The target is a YlbF family regulator from Coprobacillaceae.

Target sequence: MNEKIDNLVCAIKEDQRYINFIEASKLLEREDVHQLLIQYQTVLSKLNELKQFDQYIDNSKIRKELKDIKMQMASDDIIQNYYQCYHELNDLLAHVTHIVFNGISDSLDMTGINL

Starting minibinder sequence: SEEKVKKLEKRTIETQKRQIAIIKALQEAIELFEKMAKEEKDPEIKKILEELIRLLKKLLRLWAFAQLRFYKQAASAFGEDSEEFYKLISDVLQ

Predicted complex (target, then binder):
């Protein structure tokens, strides 16, 4: 049992979808992509500070800046690939997890647990 | 374009909701099996329950790793932030 569990984990980490996600995550660290992500976080932090004084401060300029940055990010090939890899890894892990739950449910029915 | 942003947000939020539901189900199953293993008197059945717990914990760690990496890098732009889940995922990986 322990050997089979370790083999399953190794198989997941050797799956191309897992590898693709790790590689896509590393590509986000390229200076140009990383700076775009930092710009988003910086402007978002500014907006959150101004929301404390929303009735006194016009924040429409900052909201437009955020929208423009999000449009740049959504059009960036490296960021697009990252989200695609994220979704594919999610699908892999969901599939494996459902197989495991189905196996456990079947075994519990046979062991006399009232389900 | 705005359409690309909306599509990416919708898909990412749907993916996050599925992951959150599965992480919660894994945690509930682990808690159930830990209780069963404490009460189990047959040592062979107890061992099987402990092996199942180990399997579920390893899956939970893989889920938490993917979600934590996502939160740190990109989730705030196109997903929903959840401080509660961020803390939960961080605790799982410790």
């Amino acid at each position: 049992m322990n050997e089979k569990i370790d083999n399953l984990v190794c198989a997941i980490k050797e799956d191309q979808r897992y590898i693709n996600f790790i590689e896509a995550s590393k590509l986000l660290e390229r200076e140009d992509v990383h700076q775009l992500l930092i710009q988003y976080q910086t402007v978002l932090s500014k907006l959150n500070e101004l929301k404390q004084f929303d009735q006194y401060i016009d924040n429409s300029k900052i909201r437009k800046e955020l929208k423009d940055i999000k449009m740049q990010m959504a059009s960036d090939d490296i960021i697009q690939n990252y989200y695609q890899c994220y979704h594919e890894l999610n699908d892999l892990l969901a599939h494996v997890t459902h197989i495991v739950f189905n196996g456990i449910s079947d075994s519990l029915d046979m062991t006399g647990i009232n389900l | 374009s705005e359409e690309k942003v909306k599509k990416l947000e919708k898909r990412t939020i749907e993916t996050q909701k599925r992951q959150i539901a599965i992480i919660k189900a894994l945690q509930e199953a682990i808690e159930l099996f830990e209780k069963m293993a404490k009460e189990e008197k047959d040592p062979e059945i107890k061992k099987i329950l402990e092996e199942l717990i180990r399997l579920l914990k390893k899956l939970l760690r893989l889920w938490a790793f993917a979600q934590l990496r996502f939160y740190k890098q990109a989730a705030s732009a196109f997903g929903e932030d959840s401080e509660e889940f961020y803390k939960l995922i961080s605790d799982v990986l410790q």

Nothing here was measured: every structure and every effect on binding is a prediction.

## Mutant 1

With the binder swaps E2→D and E9→Q, the predicted grip on the target was about as tight as before. In helix 1, E2 and E9 had formed salt bridges with target K67 and K70, respectively. The shorter aspartate only grazed K67 and M71, and the neutral glutamine found no lasting partner, so these charge pairs appeared dispensable.

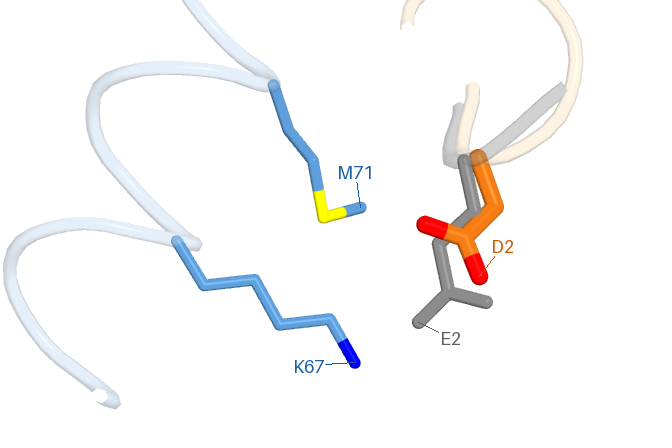
E2→D near target K67 and M71, with the old side chain gray, the new one orange and target residues blue. Throughout, dashed lines are the polar contacts of just the one model drawn; the text follows the consensus of the predictions, so the two can differ.

## Mutant 2

With L62→G and W63→Y, the binder was expected to bind less tightly than the incumbent, still the starting design. Both positions lie in helix 2. Glycine gave up the leucine's contact with target I12. The tryptophan had rested against target N90, L93 and A94 and hydrogen-bonded to T97, whereas tyrosine kept only L93. Lost packing was a plausible cause, though glycine can also destabilize a helix.

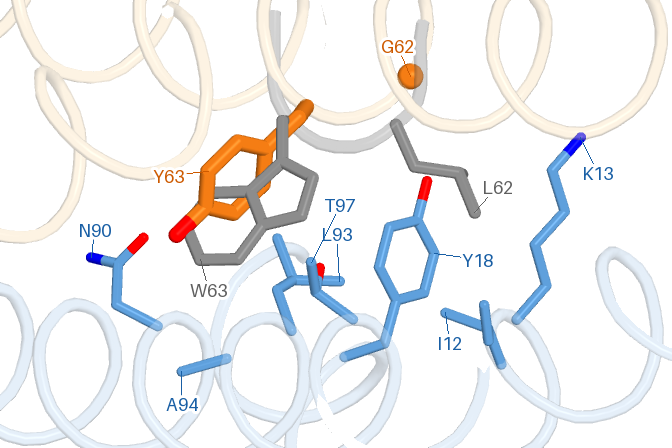
W63→Y and L62→G with target I12, K13, Y18, N90, L93, A94 and T97.

## Mutant 3

All told, the R11→Y, L62→S mutant was predicted to bind far more weakly. In helix 1, tyrosine kept the arginine's contact with target H87 but lost its hydrogen bond to Q84. Serine left target I12 and merely brushed V9. Both mutants that shrank L62 had fared worse, suggesting a need for hydrophobic bulk there, although neither changed it alone.

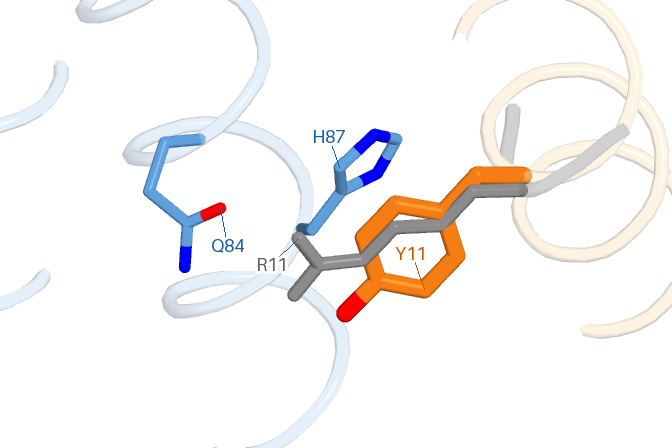
R11→Y beside target Q84 and H87.

## Mutant 4

What R11→F and A29→M did, in the model, was leave binding roughly as it was. Phenylalanine also kept target H87 and lost Q84, while methionine, further along helix 1, lay against target F101 as alanine had. This tolerance of an aromatic ring at position 11 pointed toward L62→S as the likelier problem in mutant 3.

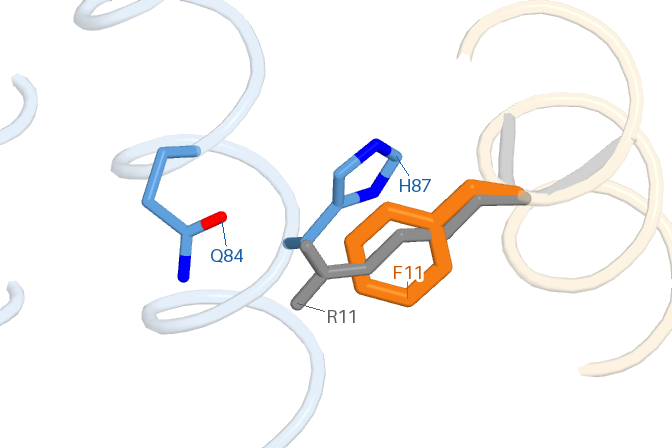
R11→F beside target Q84 and H87.

## Mutant 5

Incorporating R11→E and F70→W was not predicted to alter affinity appreciably. Despite the reversed charge, glutamate still leaned on target H87. In helix 2, tryptophan met the same aromatic cluster as phenylalanine, target Y82, Y83 and Y86, so the larger ring gained no new partner.

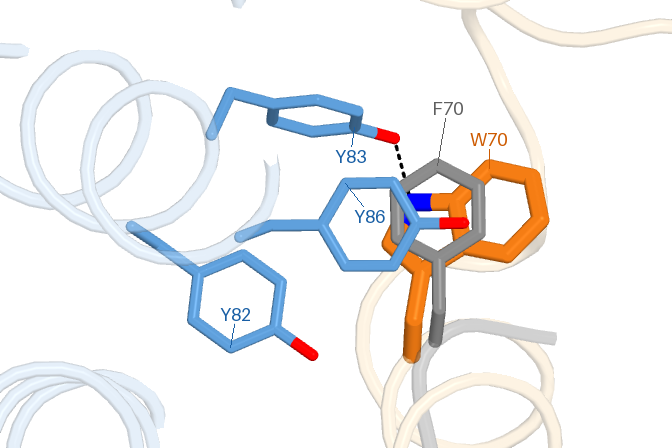
F70→W among target Y82, Y83 and Y86.

## Mutant 6

The L52→I, F78→M mutant was expected to bind about as avidly as the incumbent. In helix 2, isoleucine retained target I104 and added L108. Binder loop residue F78 had nestled against target K70, M73, A74 and Y83, but methionine made no stable contact. New packing elsewhere, including binder F33 on target L115 and binder I45 on target I113, may have compensated.

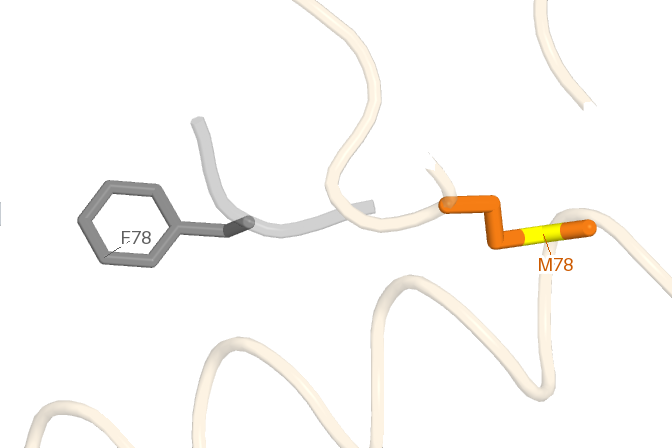
F78→M, with the old binder laid onto the new pose and no target residue close enough to be drawn.

## Mutant 7

The modelled grip of the E2→F, F78→W mutant was little different from the incumbent's. Phenylalanine lay against target K67 without the salt bridge, again suggesting that this charge was optional. Tryptophan preserved the old ring's contacts with target K70, M73 and Y83 but not A74, and neighboring binder A77 lost its backbone hydrogen bond to K70.

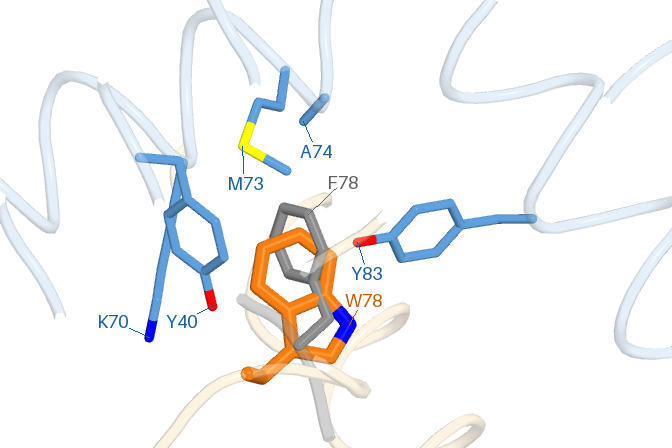
F78→W with target Y40, K70, M73, A74 and Y83.

## Mutant 8

With S1→F and F65→L, the binder was expected to bind less tightly. At its N-terminus, phenylalanine settled against target M71 and S75, which serine had only skimmed. In helix 2, leucine failed to keep the contacts of F65 with target Y18 and I22. Added packing at the tip may not have offset that loss, but either swap could have been responsible.

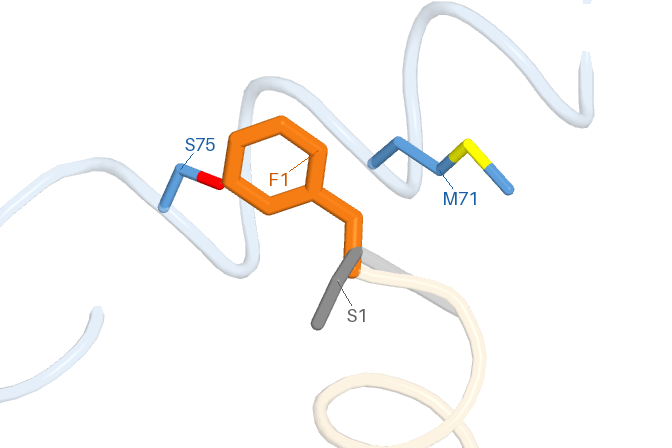
S1→F beside target M71 and S75.

## Mutant 9

Overall, the F33→L, R54→L mutant was predicted to bind much as the incumbent did. In helix 1, F33 had pressed against target I104 and L108, while leucine only grazed L108 and L115. In helix 2, replacing R54 traded hydrogen bonds to target N2 and a salt bridge with D6 for nonpolar contact with I5. Exposed polar interactions compete with water, which may explain why they cost so little to lose.

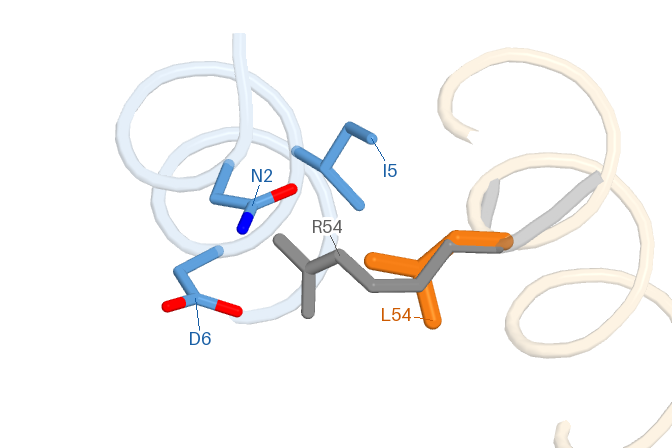
R54→L near target N2, I5 and D6.

## Mutant 10

The net effect of L26→F and L59→Y was to reduce predicted binding. In helix 1, phenylalanine kept the leucine's partners, target T97 and F101. In helix 2, tyrosine left target V100 for I12, V96 and T97, and hydrogen-bonded to T97 and the L93 backbone. Meanwhile, binder W63 lost its own bond to T97, and binder L55 lost target V100. The larger rings may have crowded an already well-fitted surface.

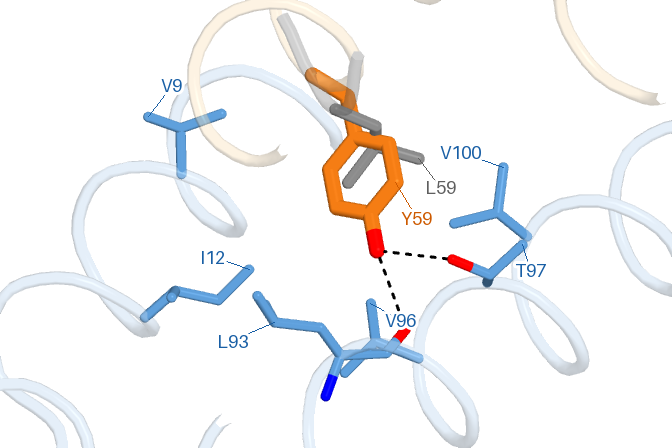
L59→Y among target V9, I12, L93, V96, T97 and V100.

## Mutant 11

Incorporating F33→L and Q73→Y left computed affinity about level. Leucine again made only glancing contact with target L108. At the end of helix 2, Q73 had hydrogen-bonded to target S25 and Y82 and touched L28. Tyrosine kept L28 and bonded to target E29 instead, perhaps replacing one polar attachment with a comparable one.

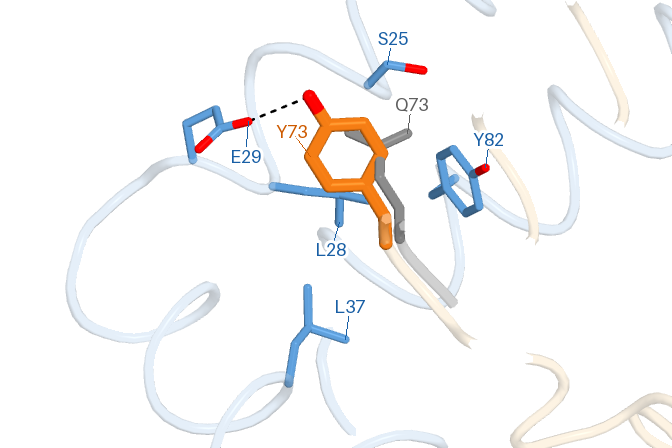
Q73→Y with target S25, L28, E29, L37 and Y82.

## Mutant 12

The T15→I, E51→K mutant was expected to bind with much the same avidity as the incumbent. In helix 1, isoleucine stayed against target H87 and N90 but lost the threonine's contact with Y86 and, lacking a hydroxyl, its hydrogen bond to H87. In helix 2, lysine touched target M1 just as glutamate had, suggesting little preference for either charge.

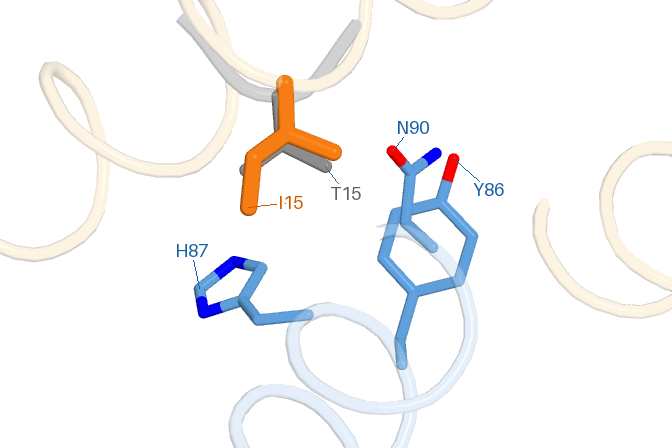
T15→I beside target Y86, H87 and N90.

## Mutant 13

The predicted grip of the R54→K, Q73→N mutant was essentially no tighter or looser than before. Lysine still hydrogen-bonded to target N2 but dropped the salt bridge with D6. The shorter asparagine retained target L28 and the bond to Y82 while losing S25. Both polar networks apparently tolerated trimming.

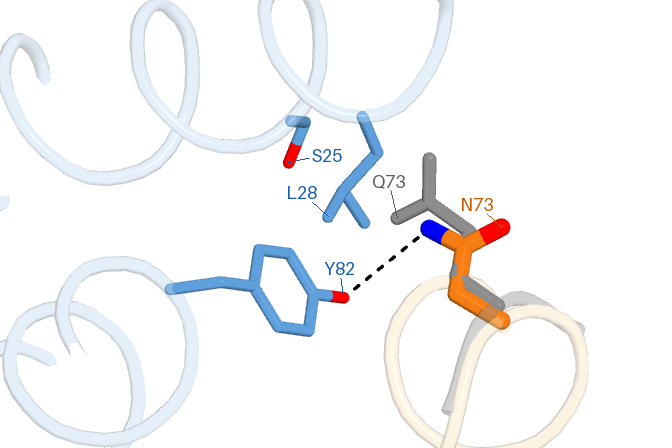
Q73→N near target S25, L28 and Y82.

## Mutant 14

With L32→K and L52→N, the binder was expected to bind more tightly, and this mutant became the incumbent. In helix 1, L32 had made no lasting target contact. Lysine reached the target's C-terminal loop, forming a salt bridge with D109, hydrogen-bonding to the D109 and T111 backbones and lying against I113. A long, positive side chain suits such a mix of carboxylate and backbone carbonyls.

Asparagine at position 52 kept target I104 and added L108. Binder I22, A29 and I48 also picked up target L115, I113 and L108, respectively, although A29 left F101. Since isoleucine at 52 had reached the same partners without a gain, the lysine seemed the likelier contributor, but it was never tested alone.

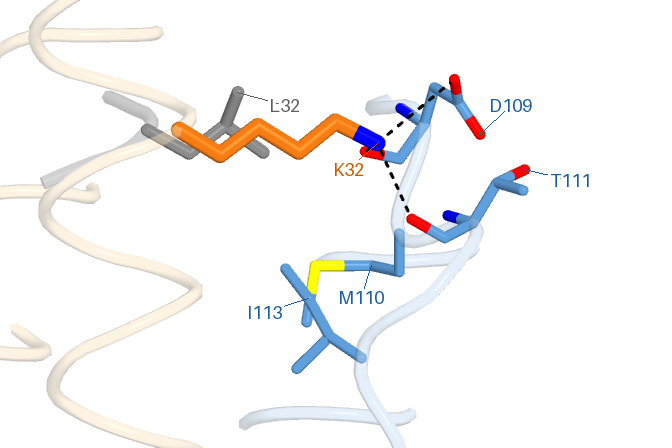
L32→K with target D109, M110, T111 and I113.

## Mutant 15

On balance, the Q19→L, F65→S mutant was predicted to bind about as well as the new incumbent. In helix 1, leucine could not reproduce the glutamine's hydrogen bonds to target Y86 and N90. Serine made no stable contact, but F65 itself only skimmed target Y18 in this incumbent. There may have been less to lose than in mutant 8, or S1→F may have caused that earlier decline.

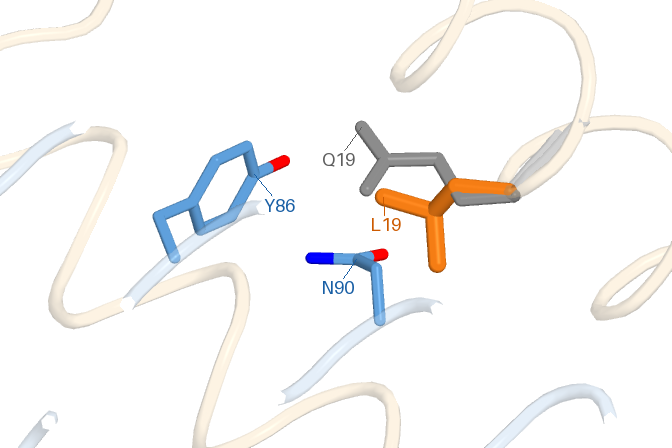
Q19→L beside target Y86 and N90.

## Mutant 16

What R54→S and F70→Q did, essentially, was leave predicted binding unchanged. Serine lost touch with target N2. Glutamine gave up the ring's packing on target Y82 and Y83, but stayed against Y86, hydrogen-bonded to it and made a backbone hydrogen bond to Y82. Even facing a cluster of tyrosines, an aromatic side chain appeared optional.

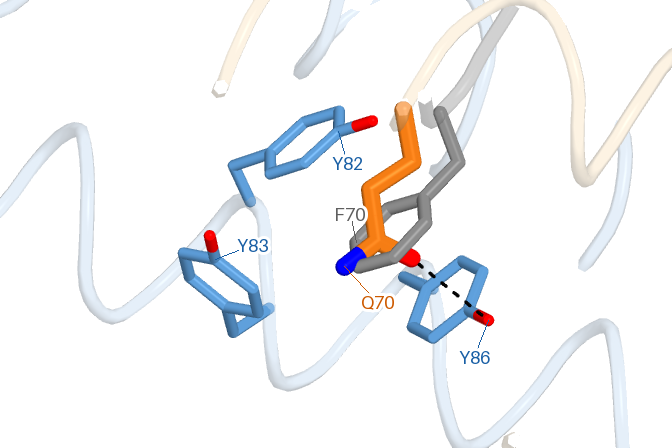
F70→Q among target Y82, Y83 and Y86.

## Mutant 17

Incorporating E51→I and K58→E boosted predicted affinity, and both helix 2 swaps were carried forward into a new incumbent. Isoleucine rested on target M1, as glutamate had. Glutamate at 58 kept the lysine's contacts with target I5 and V9 but lost its salt bridge with D6. These contacts did not explain the gain. A nonpolar side chain may suit M1 better than either charged one tried, but the swaps were not separated.

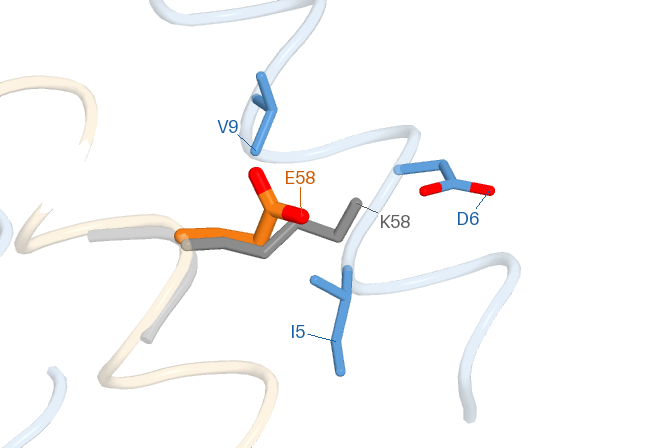
K58→E near target I5, D6 and V9.

## Mutant 18

The F70→N, Y71→P mutant was expected to bind about as avidly as the incumbent, which was retained. Asparagine lost the contacts with target Y82, Y83 and Y86. Proline, replacing a tyrosine with no lasting partner, just brushed target Q41. Binder L8 and A66 gained packing on target A74 and L89, respectively, but the contacts did not clearly explain how helix 2 tolerated both a lost ring and a helix-breaking residue.

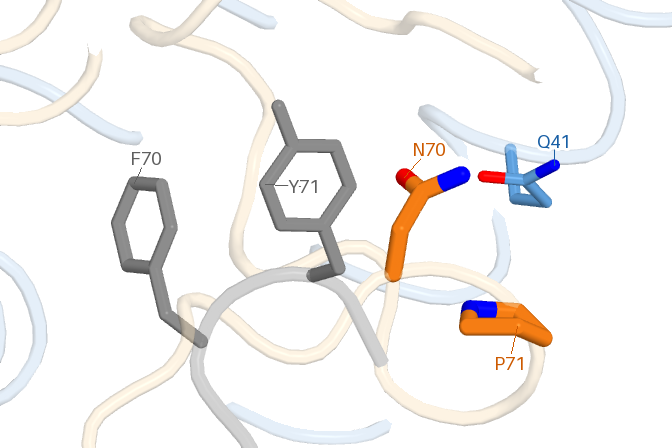
F70→N and Y71→P near target Q41, with the old binder laid onto the new pose.

## What the predictions favor

The best design was mutant 17, which carried L32→K, E51→I, L52→N and K58→E and was predicted to bind better than the start.

Final sequence: SEEKVKKLEKRTIETQKRQIAIIKALQEAIEKFEKMAKEEKDPEIKKILEINIRLLKELLRLWAFAQLRFYKQAASAFGEDSEEFYKLISDVLQ

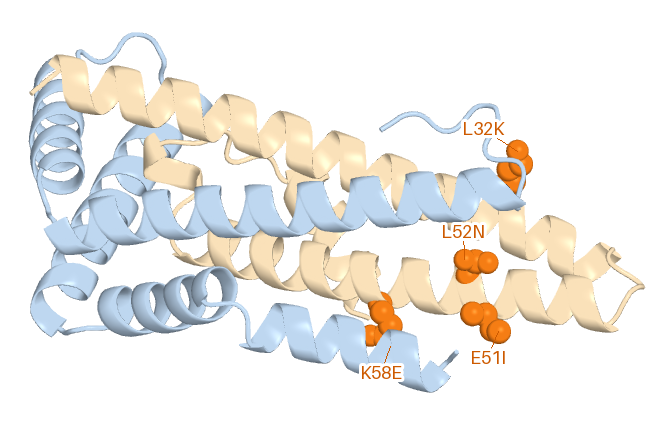
The final complex, with the target pale blue, the binder pale orange and side chains that differ from the start shown as orange spheres.

The predictions favored a well-fitted hydrophobic center: binder L62 against target I12 and L93, binder W63 across target N90, L93 and A94 with a hydrogen bond to T97, and binder L26 and L59 against target T97, V100 and F101. Mutants that shrank 62 and 63 or enlarged 26 and 59 fared worse, so both changes look best avoided, as does combining S1→F with F65→L.

Around that center, the predictions favored lysine at binder position 32, reaching target D109 and its loop, together with asparagine at 52. They also favored isoleucine at 51, against target M1, together with glutamate at 58. The evidence supported these as pairs rather than single swaps.

Binder positions 2, 11, 54, 70, 73 and 78 touched the target but each accepted several side chains with little predicted effect. For this target, the predictions favor preserving the central fit and engaging the C-terminal loop over simply adding larger rings or keeping every salt bridge.